Student: The target is a MoaD/ThiS family protein from Sphingomonas: MERVTSAFEYEGLQMNVRFYGRLADLLGEQMKLDMADCSIGQLRAAIADRHPLARAEILSQRVRACVHDVIAGEDHLVGAGGTVEFFPPVSGG

The starting nanobody, numbered sequentially like the target, is: QVQLVESGGGLVQAGGSLRLSCAASGFTSSNANMYWYRQAPGKEREWVAAISYKGDITEYADSVKGRFTISRDNAKNTVYLQMNSLKPEDTAVYYCYVFYDGEYWGQGTQVTVSA

Tutor: Every structure here, and every gain or loss in binding, is computed rather than measured.

Student: Binder I57 in CDR2 rests against target D25 and L26, while D101 in CDR3 grazes target D34. Does I57V+D101G strengthen binding?

Tutor: No, predicted binding gets weaker, with no reliable pose. A shorter valine or a more flexible CDR3 could be responsible.

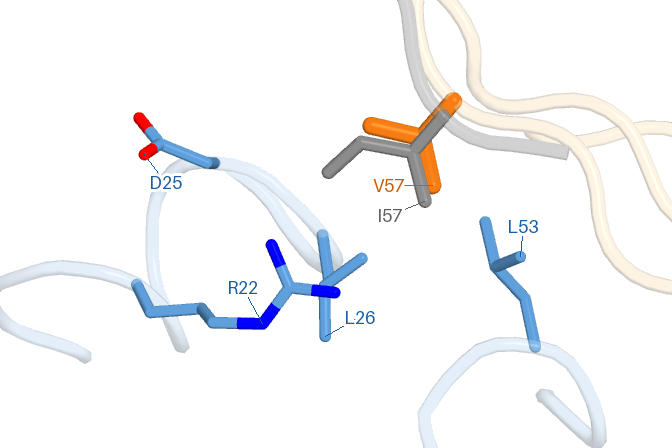
I57V near target D25 and L26, with the old side chain gray, the new one orange and target residues blue. These views use one predicted model apiece and draw its polar contacts as dashes; the text counts only contacts that most of the models share.

Student: In CDR1, N33 hydrogen-bonds to target L26's backbone, and Y35 bonds to target H51 and covers H51 through L53. A50 in CDR2 touches target L53. Does N33D+Y35N+A50D reduce binding?

Tutor: Yes, sharply, in the prediction, and the placement is uncertain. Losing a ring and putting charges beside leucines probably suits this patch poorly.

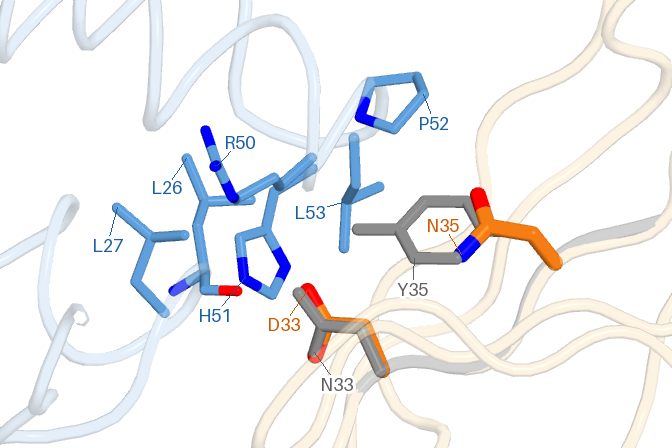
N33D and Y35N, laid onto the parent's pose, near target L26, H51, P52 and L53.

Student: Y53 in CDR2 bonds to target A24's backbone and lies against target G28. What consequence does Y53L+I57F have?

Tutor: Predicted binding becomes much weaker, with no dependable pose. Leucine cannot make that bond, and phenylalanine may crowd target D25 and L26.

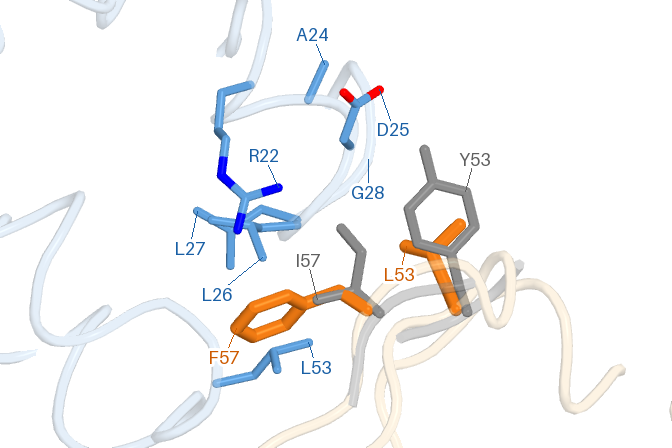
Y53L and I57F, laid onto the parent's pose, near target A24, D25, L26 and G28.

Student: S52 in CDR2 only brushes target D25 and L53. How does S52R+D101T compare with the parent sequence?

Tutor: It probably underperforms by far, and no convincing complex emerges. Arginine may be too bulky here, though threonine could also contribute.

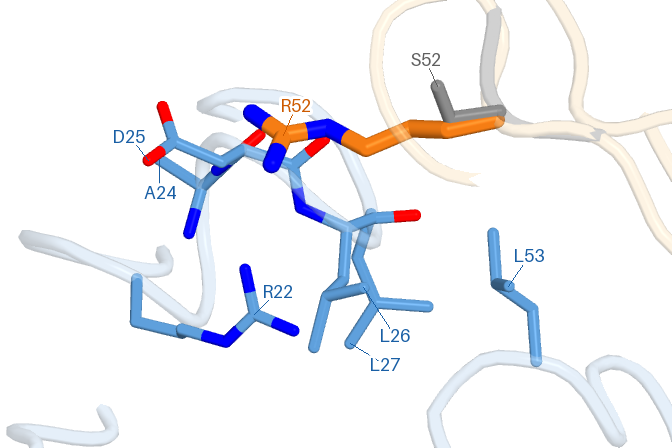
S52R, laid onto the parent's pose, near target D25 and L53.

Student: N33 and I57 both contact target L26. What is the net effect of N33S+I57T?

Tutor: A large predicted loss, without a trustworthy pose. Serine may not reach the backbone, and threonine offers less hydrophobic surface.

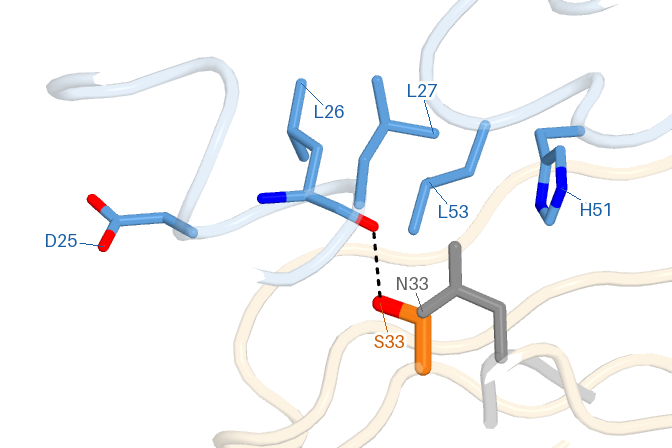
N33S near target L26 and L27.

Student: F99 in CDR3 sits against target L33, R50 and H51. Does F99L+D101S strengthen binding?

Tutor: No, modelled binding gets much weaker. With no settled pose, contacts cannot explain why.

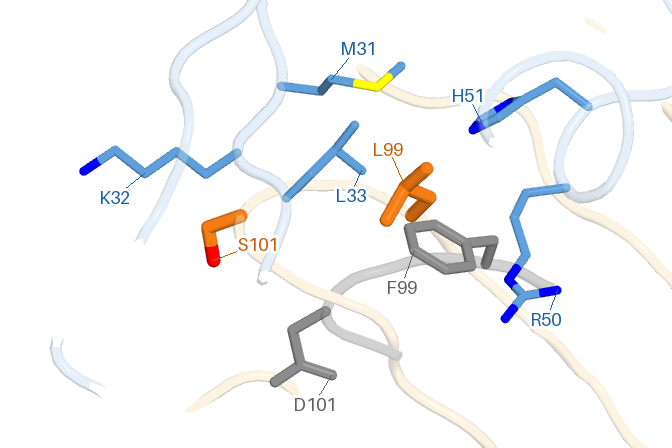
F99L and D101S near target K32, L33, R50 and H51.

Student: Does S52W+Y53L+F99E, changing residues beside target D25, A24 and L33 respectively, reduce binding?

Tutor: Yes, the predicted drop is large, and docking is unresolved. Added bulk, a lost hydrogen bond or a partly buried charge could each hurt.

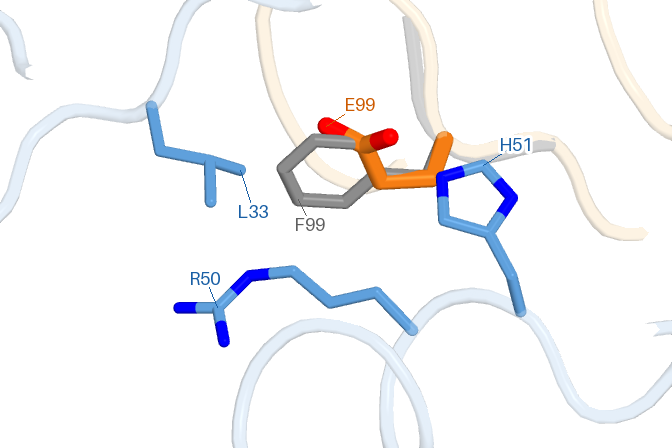
F99E, laid onto the parent's pose, near target L33, R50 and H51.

Student: What follows from Y35V+Y53N+D101N, which replaces the tyrosines bonded to target H51 and A24?

Tutor: Predicted binding becomes weaker, again without a reliable pose. The smaller residues probably cannot reach as the tyrosines do.

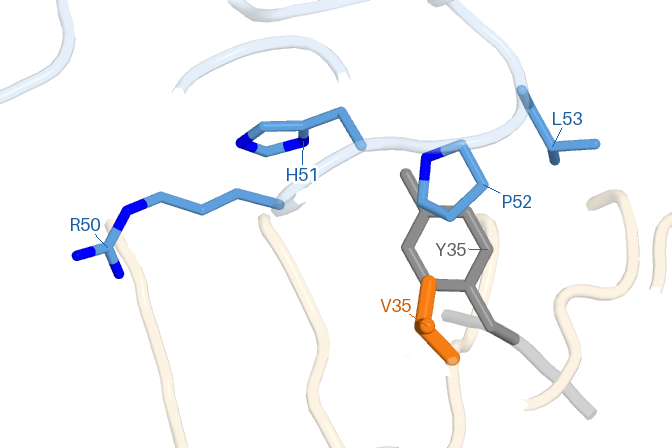
Y35V near target H51, P52 and L53.

Student: S52 and D101 make only glancing contacts, and G102 in CDR3 has no steady one. How does S52N+D101N+G102R compare with the parent sequence?

Tutor: It probably outperforms it by a wide margin and becomes the parent sequence. N52 bonds to target D25's backbone, N101 skims target Q14 and K32 through D34, and R102 grazes D34. Binder Y97 also settles against target R50. The new bond and a more positive loop beside acidic D34 may both help, but no mutation is isolated.

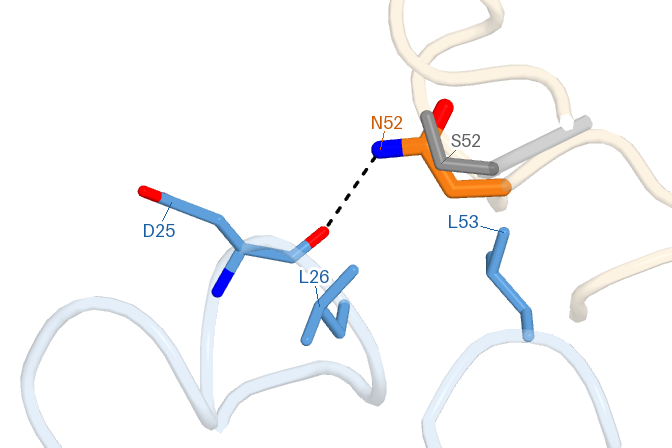
S52N near target D25, L26 and L53.

Student: Y100 in CDR3 has no steady contact, and N101 has those light ones. What is the net effect of Y100E+N101D?

Tutor: Essentially none is predicted, so the parent sequence stays. E100 makes no lasting contact and D101 just brushes target D34. This suggests that removing D101's charge is not the main source of the previous gain.

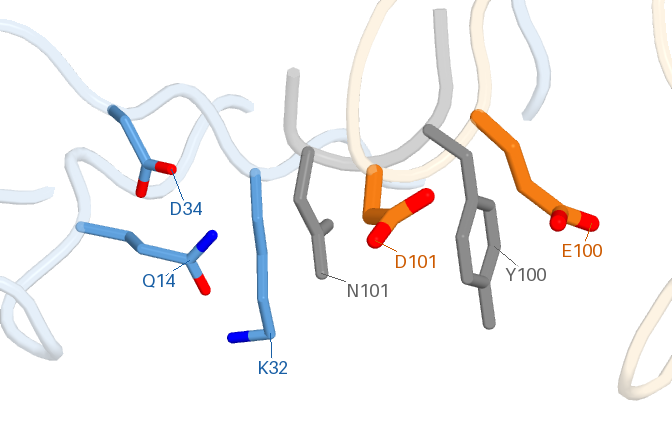
N101D and Y100E near target Q14, K32 and D34.

Student: N33 still bonds to target L26, and F99 covers target L33, R50 and H51. Does N33E+F99Y+N101S strengthen binding?

Tutor: No, predicted binding stays about the same, and the candidate is set aside. E33 bonds to target H51, Y99 to target R50 and D34's backbone, and S101 pairs backbones with target K32 and D34. But binder Y35 loses its H51 bond, W47 leaves target P52, and K54 loses a salt bridge to target D25. Gains and losses seem to cancel.

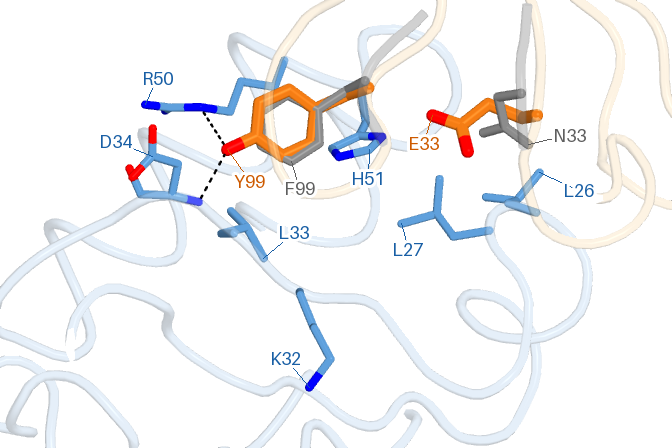
F99Y and N33E near target L26, L33, D34, R50 and H51.

Student: Y53 now lies against target L27 and G28, still bonded to A24. Does Y53F+F99M reduce binding?

Tutor: Yes, greatly, by prediction. F53 keeps the packing but lacks the hydroxyl for that bond, while M99 keeps target R50 and H51 but loses L33. Either change could matter.

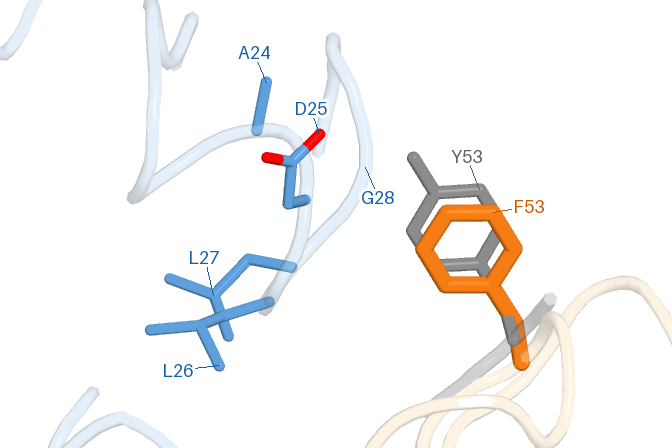
Y53F near target A24, L27 and G28.

Student: What consequence does F99S alone have, removing the ring from target L33, R50 and H51?

Tutor: Predicted binding becomes stronger, and this is the new parent sequence. S99 touches only R50 and H51, but binder N101 now hydrogen-bonds to target D34 and R102 forms a salt bridge with it. A small residue may let the loop settle closer. Since losing L33 is tolerated, the previous candidate more likely suffers from Y53F.

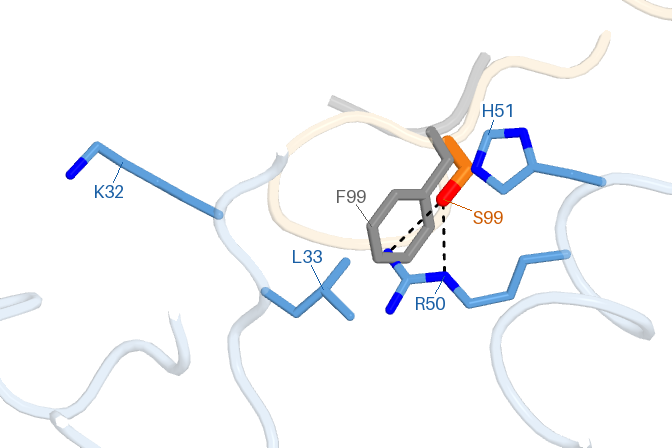
F99S near target L33, R50 and H51.

Student: How does Y53K, replacing the ring beside target A24, L27 and G28, compare with the parent sequence?

Tutor: It probably underperforms badly, with no credible pose. A flexible, charged lysine seems a poor substitute for a flat ring against this backbone.

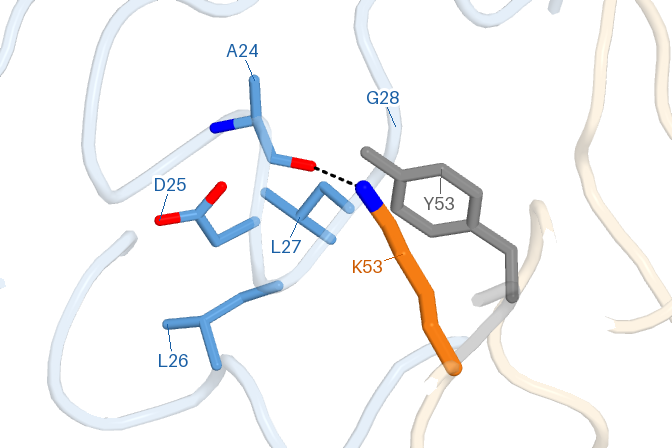
Y53K near target A24, L27 and G28.

Student: N101 bonds to target D34 through both side chain and backbone, and to target R50 through its backbone. What is the net effect of Y53H+N101I?

Tutor: About none is predicted, so the parent sequence stands. H53 merely skims target A24, D25 and G28. I101 keeps both backbone bonds and packs against target Q14, while R102 leans on D34. The A24 bond is apparently dispensable here, perhaps because the new packing compensates.

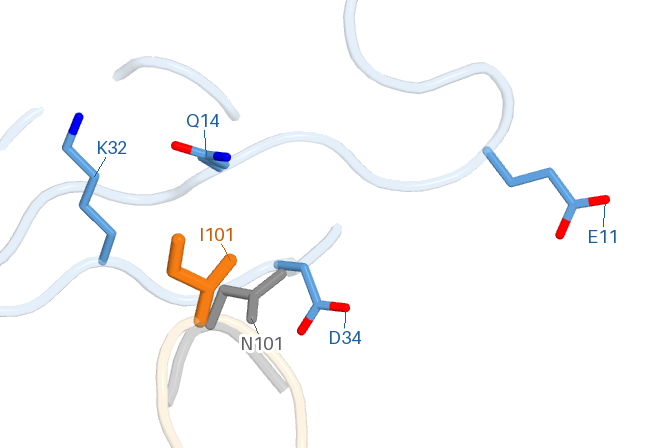
N101I near target Q14, K32 and D34.

Student: Binder M34 in CDR1 has no steady contact, and E59 in CDR2 rests on target L53. Does M34R+E59D strengthen binding?

Tutor: Yes, predicted binding strengthens, and both mutations are carried forward. Binder R34 makes no lasting contact and D59 scarcely reaches L53. Drawing an acid back from a leucine might help, but the contacts do not really explain the gain.

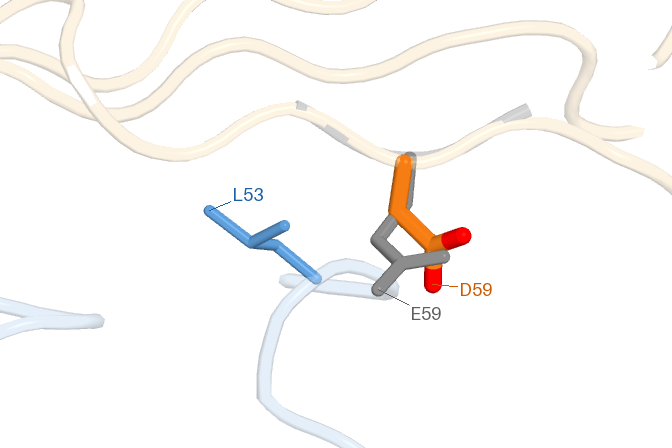
E59D near target L53.

Student: Y35 bonds to target H51 and covers H51 through L53, while E103 in CDR3 lies against target R50. Does Y35E+E103R reduce binding?

Tutor: Yes, the predicted reduction is large. E35 retains only target P52. R103 gains a salt bridge to target D49 but puts positive charge beside R50. Lost ring contacts and repulsion probably outweigh that bridge.

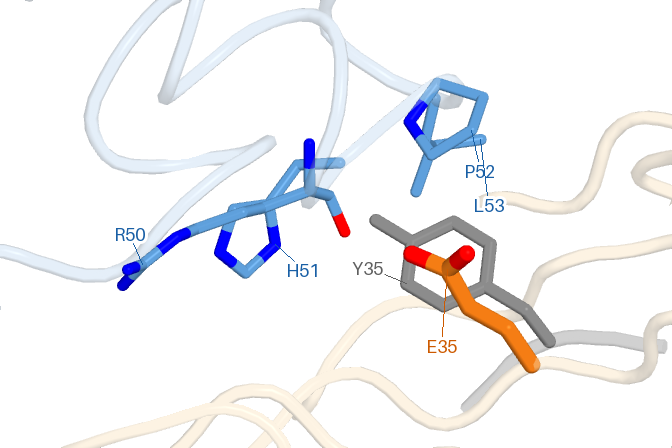
Y35E near target R50, H51, P52 and L53.

Student: Which candidate is best overall?

Tutor: The one carrying M34R+S52N+E59D+F99S+D101N+G102R, predicted to bind far better than the start, with a confidently modelled interface: QVQLVESGGGLVQAGGSLRLSCAASGFTSSNANRYWYRQAPGKEREWVAAINYKGDITDYADSVKGRFTISRDNAKNTVYLQMNSLKPEDTAVYYCYVSYNREYWGQGTQVTVSA

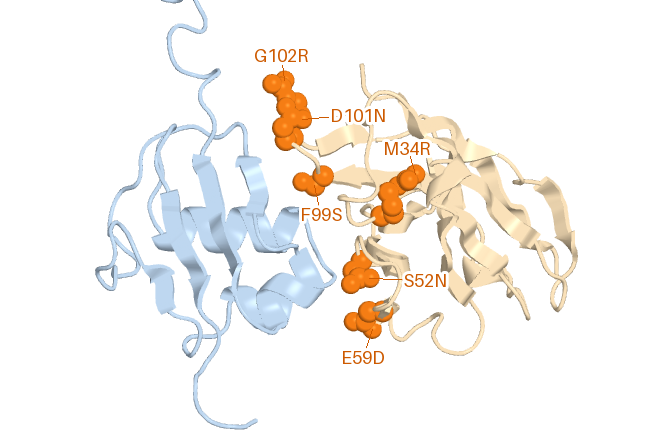
The final complex, target pale blue and binder pale orange, with side chains that differ from the start as orange spheres.

Student: What does this target want from a binder?

Tutor: Along target A24 to G28, the predictions favor backbone hydrogen bonds from binder N33, N52 and Y53, with hydrophobic I57 alongside. Around target R50 to L53, they favor aromatic Y35, W47 and Y97, small A50, and acidic E103 beside R50. At target D34, they favor backbone pairing from binder position 101 and a positive R102, with a small serine at 99 apparently making room. Binder R34 and D59 are favored as a pair, for unclear reasons.

Binder positions 100 and 101 look tolerant. The predictions argue against lysine at 53 and, less surely because those mutations come in groups, against losing the ring at 35, purely hydrophobic residues at 53, bulk at 52, replacing I57, or positive charge beside target R50.